The surface that the binder covers on its target, a nucleoside deaminase from Flavobacteriaceae, joins a helical stretch near the enzyme's N-terminus to a strand, loop and helix near its C-terminus. It mixes hydrophobic side chains with polar and charged ones.

Target sequence: MNLKNIYRHEKYMELAIEKAKNGRDSESGGAFGAVIVHNDEIIVEVYNQVAGKNDPTQHAELLAIQEACKKIGKNKLKECILYTSCEPCMMCLGACYWAKFKAIYYGASAEDAKENGYVYSNSYFDMNSDLRRGEFHLIQLMRNEALEVWK

Starting binder, a 71-residue helical miniprotein: SSELAAFANTETDRRLLPAVAHSIEEAVEDGDEDFGEDLEEWLKREGASPEFAAGALEEFAVLMERRRRRQ

Here is the predicted structure of the unmutated complex.
């Protein structure tokens, strides 16, 4: 029997969470990881590189999108799924809008991130979260495991 | 679109709901008749309430029956 859905998505979320741990434990990284998958093949595995690249925009999701474009071209992103250890911030969500991912799986929510000192903009929190999560196909998975990254 | 939300009575159920609904849709689109066993096992592991688990399995069964009748 070929597992096609929830266990497969958990496998890729585990990888995103491991990348977040790698970033947390790295001098050059931050505690956020992302994986992009195309047709059940891993295209990109990255962690936050803000410190290492001295660039406040080098979030895991944005870096993952940029690297995926280099590997498979921008037009295939709509066939991909993004797995991220933490719900995308306003900047990364904007990048996801243009990528047109089939779905975005996330571990820790923006509210969870806030409770752990990673505070998103007031404008972000003013948006209706149900509408935002619906528009972008944001699906929470493995929240408890993702939260362990920050403990 | 799902009636599954009516069975989500705990905070755990509500957090699981989007993933369960999406996985049911994927399984129905794929005609995966064995998915019900995987879903039941997964829901038990995740601490879903008995009511939510039963509702999810029933929704899957209903949607698969509708798929068969359209085939």

The binder meets this surface with its second and third helices. In helix 2, Arg15, His22, Ser23 and Glu26 lie against the target's Arg143, Ile139, Ile6 and Asn5, respectively. In helix 3, Trp42 rests on the target's Ile6, Tyr7, Glu10 and Leu141. All structures and binding effects described here come from computation, and none has been measured. Each mutant is compared with the baseline, the best design up to that point, and every mutation is in the binder.

## Glu26Leu and Asp38Pro

The binder's Glu26 lies against the target's Asn5 and hydrogen-bonds to His9, while Asp38 rests on Tyr7, with a hydrogen bond involving the backbone. With Glu26Leu and Asp38Pro together, computed binding goes down sharply, and the binder cannot be placed reliably. Leucine's side chain cannot hydrogen-bond and proline may distort helix 3, so either could be responsible.

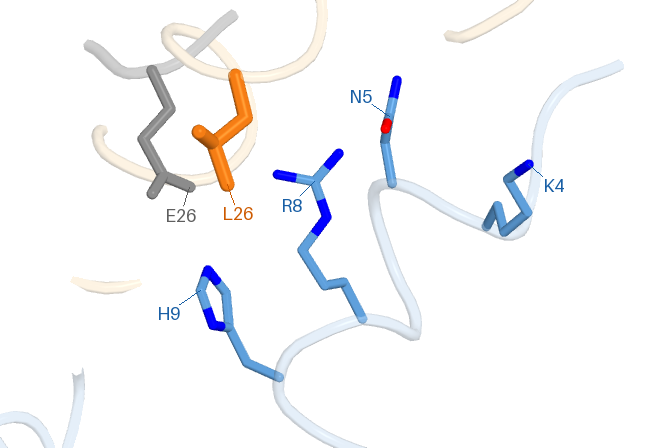
Glu26Leu near the target's Asn5 and His9, with the old side chain gray, the new one orange and target residues blue. Throughout, dashed lines are the polar contacts of just the one model drawn; the text counts only contacts that most of the models share.

## Arg15Leu

Arg15Leu replaces a side chain that lies against the target's Arg143, bringing two positive charges together. The mutant ranks worse, and its position on the target is uncertain. Relieving repulsion is apparently not enough, and a branched hydrophobic group may suit this polar edge poorly.

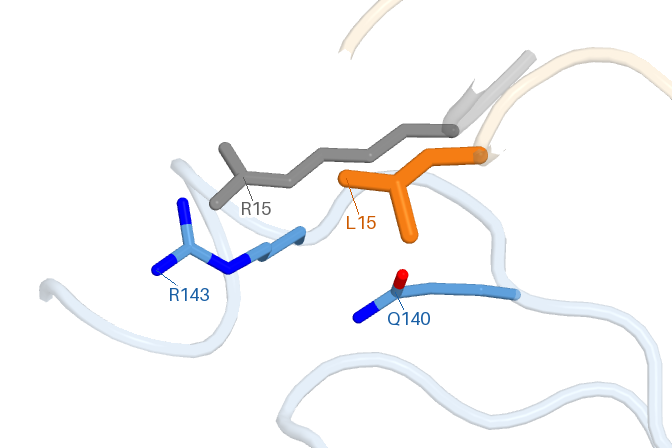
Arg15Leu beside the target's Gln140 and Arg143.

## Arg45Phe and Glu46Lys

Arg45Phe and Glu46Lys alter neighbors facing the target's Glu10, which forms a salt bridge with Arg45 and has the like charge of Glu46 close by. The result is a large predicted loss, with no dependable model of the complex. Losing the arginine's salt bridge is a plausible cause, though the mutations are not separated.

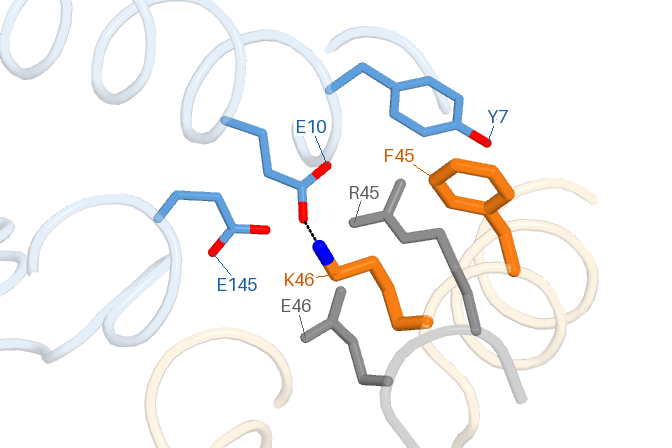
Arg45Phe and Glu46Lys with the target's Tyr7, Glu10 and Glu145.

## Arg15Ala, Pro18Asp and Phe35Tyr

This mutant combines Arg15Ala, beside the target's Arg143; Pro18Asp, where proline only grazes Ile139; and Phe35Tyr, where the ring rests on Asn5. It is predicted to bind better and becomes the baseline.

Ala15 lightly touches the target's Gln140, Asp18 lies against Ile139 and forms a salt bridge with Arg133, and Tyr35 keeps the Asn5 contact. Alanine may relieve repulsion without leucine's bulk, and removing a proline may steady helix 2, but the credit belongs to the set.

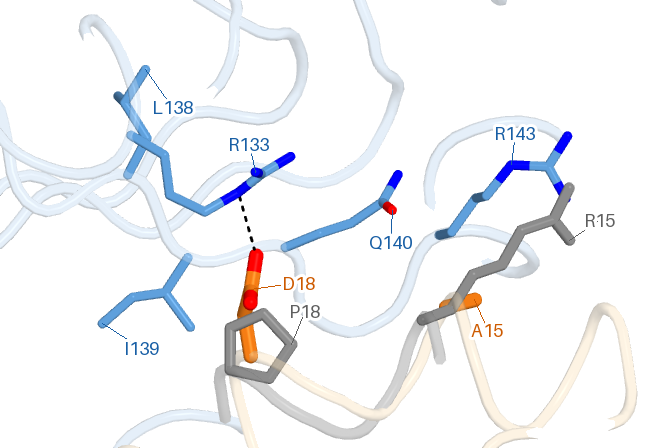
Arg15Ala and Pro18Asp near the target's Arg133, Ile139, Gln140 and Arg143.

## Ala27Gly, Asp34Ser and Arg45Asn

Ala27Gly changes a residue that brushes the target's Asn5, Asp34Ser one with no lasting target contact, and Arg45Asn the salt-bridge partner of Glu10. Predicted binding is much weaker, and no clear binding mode emerges. Asparagine is short and neutral, so it cannot replace the salt bridge, and glycine may also loosen helix 2.

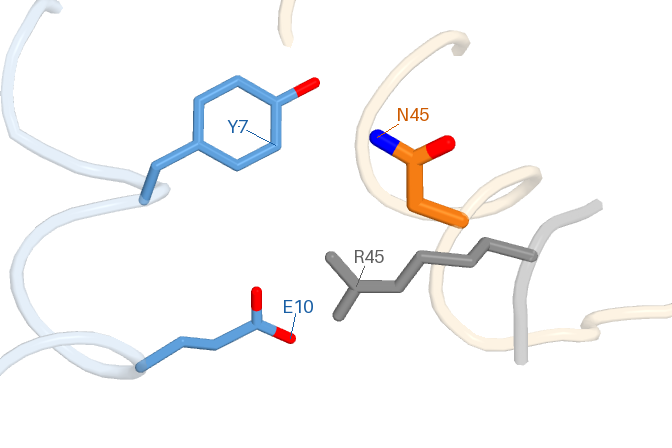
Arg45Asn near the target's Tyr7 and Glu10.

## Asp18Tyr, Tyr35Arg and Glu46Ser

The mutations here are Asp18Tyr, at the contact with the target's Arg133 and Ile139; Tyr35Arg, at the contact with Asn5; and Glu46Ser, near the like-charged Glu10 and Glu145. The mutant ranks far worse and cannot be positioned with confidence. Any relief of repulsion at position 46 may be outweighed by losing the charge at 18 or the ring at 35.

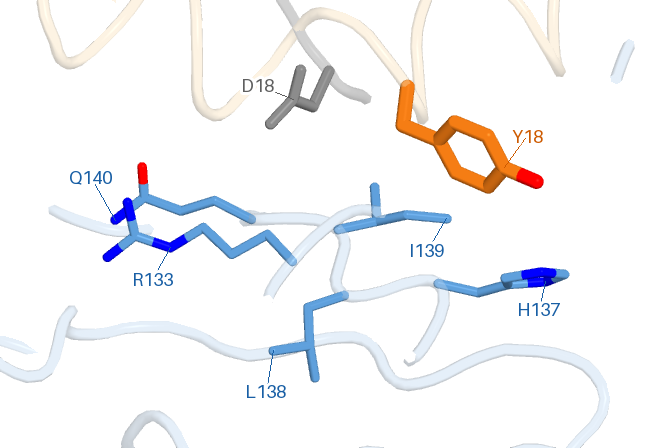
Asp18Tyr near the target's Arg133, Ile139 and Gln140.

## Asp38Thr

In the current baseline, Asp38 makes only a glancing contact with the target's Tyr7. Asp38Thr gives a predicted gain and is carried forward. Thr38 packs against both Lys4 and Tyr7 of the target, and the binder's Tyr35 now reaches Lys4 as well. Threonine's methyl group probably suits the aromatic ring and the lysine's hydrocarbon stem better than a carboxylate does.

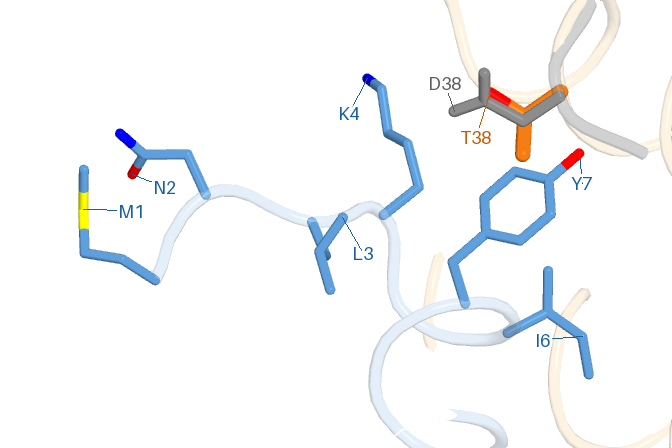
Asp38Thr among the target's Lys4, Ile6 and Tyr7.

## Asp34Glu and Glu65Asp

Asp34Glu lengthens a side chain that now skims the target's Lys4, while Glu65Asp shortens one in helix 4 with no steady target contact. Computed binding goes down. Neither new residue holds a contact, and the binder's Glu46 comes close to the like-charged Glu145 of the target. Aspartate's lower helix propensity might matter, but the contacts give no clear explanation.

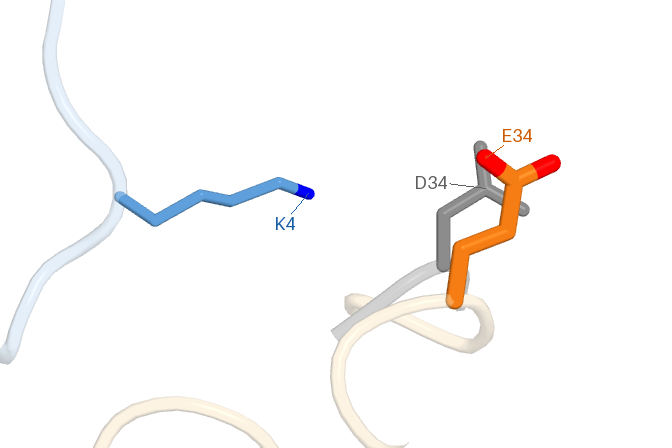
Asp34Glu near the target's Lys4.

## Asp34Glu and Arg45Met

Asp34Glu, next to the target's Lys4, is now paired with Arg45Met, at the salt bridge to Glu10. This mutant is predicted to bind far worse. Glu34 still only skims Lys4, while Met45 lies against Tyr7 and has no charge to offer Glu10. The hydrophobic contact seems a poor exchange for the salt bridge.

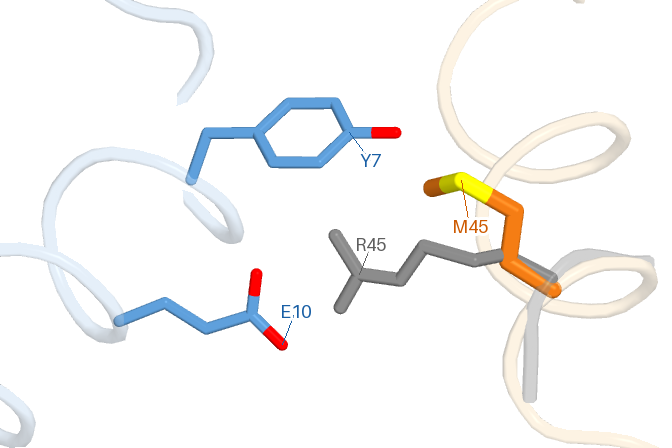
Arg45Met with the target's Tyr7 and Glu10.

## Asp34Glu alone

Asp34Glu is next made by itself, at the same marginal contact with the target's Lys4. Predicted binding is essentially unchanged, and the baseline stays. Glutamate touches Lys4 as lightly as aspartate does. The two preceding losses therefore point to Glu65Asp and Arg45Met, assuming the paired mutations act independently.

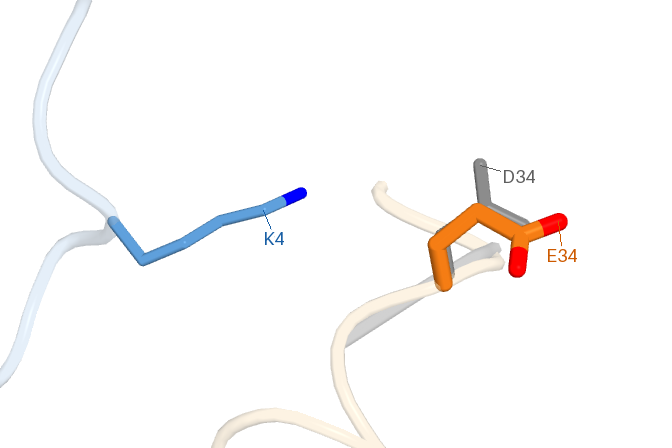
Asp34Glu by itself, beside the target's Lys4.

## Ala19Pro

Ala19Pro falls within helix 2, where alanine lightly touches the target's Ile6, Ile139, Gln140 and Leu141. A large predicted loss follows, and the binder's placement becomes unreliable. Proline lacks the amide hydrogen needed for helical hydrogen bonding, so it probably distorts the helix just where it crosses these largely hydrophobic residues.

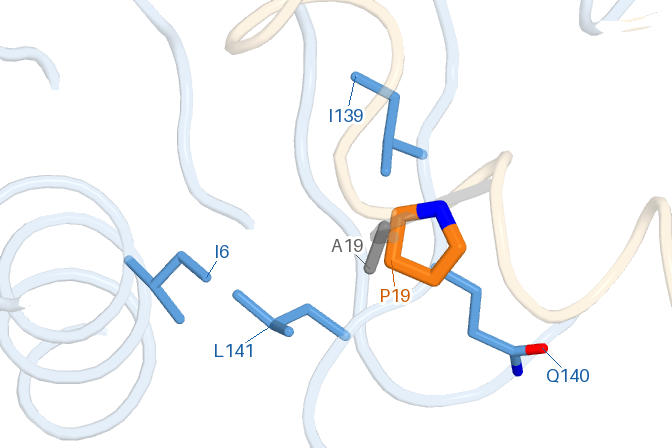
Ala19Pro facing the target's Ile6, Ile139, Gln140 and Leu141.

## Glu26Tyr

Glu26Tyr replaces the glutamate that lies against the target's Asn5 and His9 and hydrogen-bonds to the latter. Computed binding goes down steeply, leaving no trustworthy model of the complex. As the earlier leucine mutant also suggests, this site may need the carboxylate's hydrogen bond, which a bulky, rigid tyrosine is unlikely to reproduce.

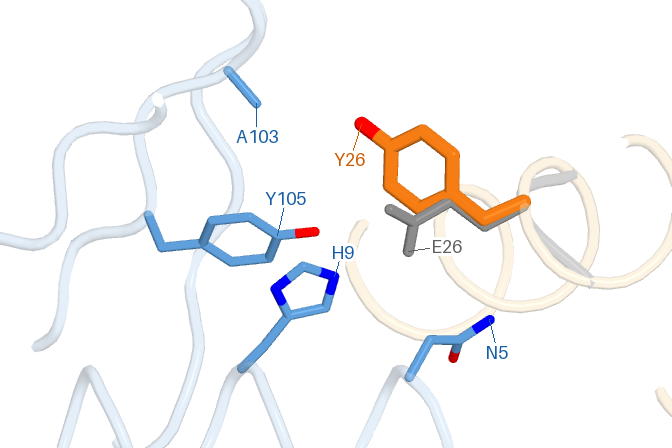
Glu26Tyr laid onto the earlier design's pose, near the target's Asn5, His9 and Tyr105.

## Leu16Asn and Glu46Lys

Leu16Asn changes a residue with no steady target contact, and Glu46Lys reverses a charge close to the target's Glu10. Predicted binding is stronger, and both mutations enter the baseline.

Asn16 stays off the target, whereas Lys46 forms salt bridges with Glu10 and Glu145. In helix 2, Glu11 gains a salt bridge to the target's Arg143, Ala15 settles against that arginine, and Ala19 against Leu141. Turning repulsion into attraction is the likeliest explanation, although Asn16 may contribute. Unlike the earlier Glu46Lys mutant, this one retains Arg45, which casts suspicion on Arg45Phe for that loss.

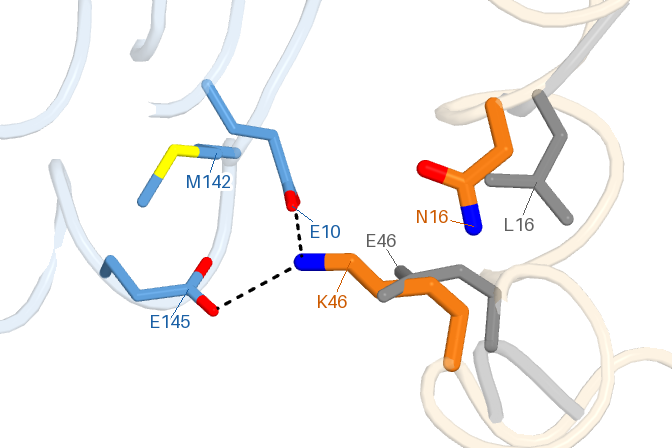
Leu16Asn and Glu46Lys, with the target's Glu10, Met142 and Glu145.

## His22Phe

His22Phe replaces a ring that hydrogen-bonds to the target's Tyr105 and rests on Ile139. The mutant ranks about level with the baseline, so histidine stays. Phe22 lies against both residues, and the added packing may offset the missing hydrogen bond.

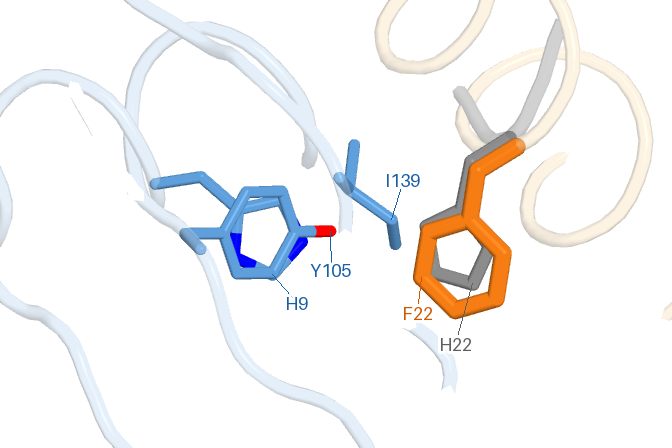
His22Phe with the target's His9, Tyr105 and Ile139.

## Glu37Arg

Glu37Arg reverses a charge in helix 3 at a position with no lasting target contact. Computed binding hardly moves, and the mutation is not kept. Arginine also stays clear of the target, suggesting that charge matters little without a nearby partner.

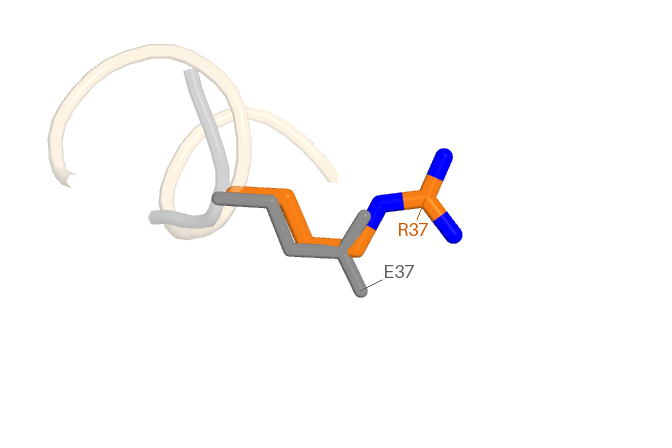
Glu37Arg, with no target residue close enough to be drawn.

## Tyr35Phe and Lys46Glu

Tyr35Phe and Lys46Glu restore two starting residues. In the baseline, Tyr35 lies against the target's Lys4 and Asn5 and hydrogen-bonds to Asn5, while Lys46 pairs with Glu10 and Glu145. The mutant ranks far worse.

Phe35 only grazes Lys4, Asn5 and Ile6, and Glu46 faces both target glutamates with a like charge. Ala15 and Ala19 also lose their packing on Arg143 and Leu141. The missing hydroxyl and the renewed repulsion may both contribute, perhaps by shifting the whole binder.

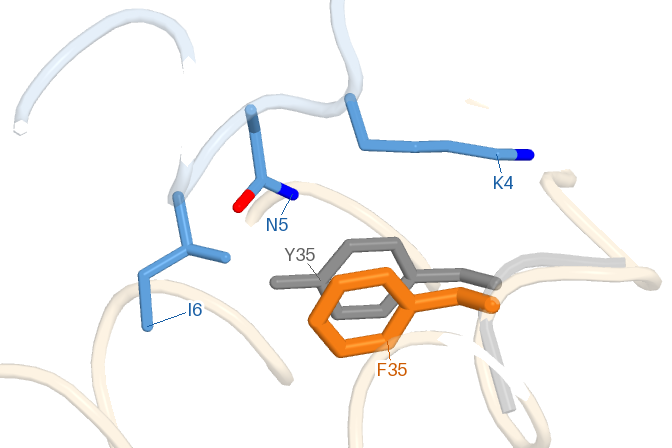
Tyr35Phe near the target's Lys4, Asn5 and Ile6.

## What the target favors

The best design overall carries Arg15Ala, Leu16Asn, Pro18Asp, Phe35Tyr, Asp38Thr and Glu46Lys. It is predicted to bind far better than the starting design, with a confidently modelled interface.

Final sequence: SSELAAFANTETDRANLDAVAHSIEEAVEDGDEDYGETLEEWLKRKGASPEFAAGALEEFAVLMERRRRRQ

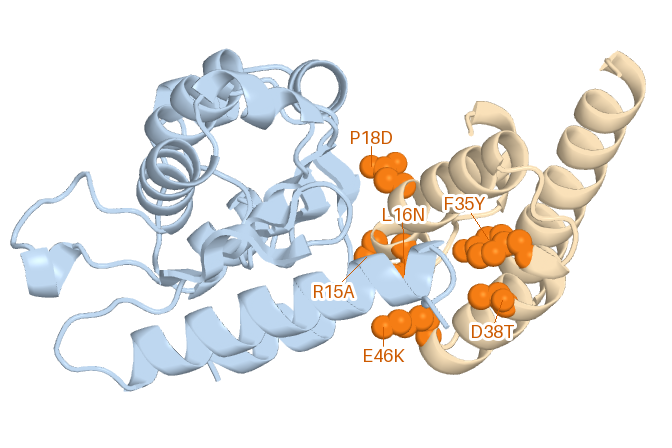
The final complex, with the target pale blue, the binder pale orange and side chains that differ from the start as orange spheres.

On helix 3, the predictions favor Tyr35 and a compact Thr38 against the target's Lys4, Asn5 and Tyr7, with Asp32 in the preceding loop pairing with Lys4. Trp42, never varied, covers the target's Ile6 and Tyr7 and hydrogen-bonds to Glu10. The acidic Glu10 and Glu145 favor a positive residue at binder position 46. Arg45 also appears worth keeping: every mutant that replaces it ranks far worse, although its salt bridge is not among the final contacts.

On helix 2, the favored arrangement has Glu11 and a small Ala15 at the target's Arg143, Asp18 on Ile139, and Ala19 on Leu141. Either histidine or phenylalanine serves at position 22, beside the target's Tyr105 and Ile139. Ser23 fits against Asn5 and Ile6, and Glu26 supplies the hydrogen bond to His9.

The predictions argue against proline within the contacting helices, leucine at 15, bulky uncharged replacements at 26, neutral residues at 45 and an acid at 46. Binder positions 34 and 37 tolerate the single substitutions tried but gain nothing from them.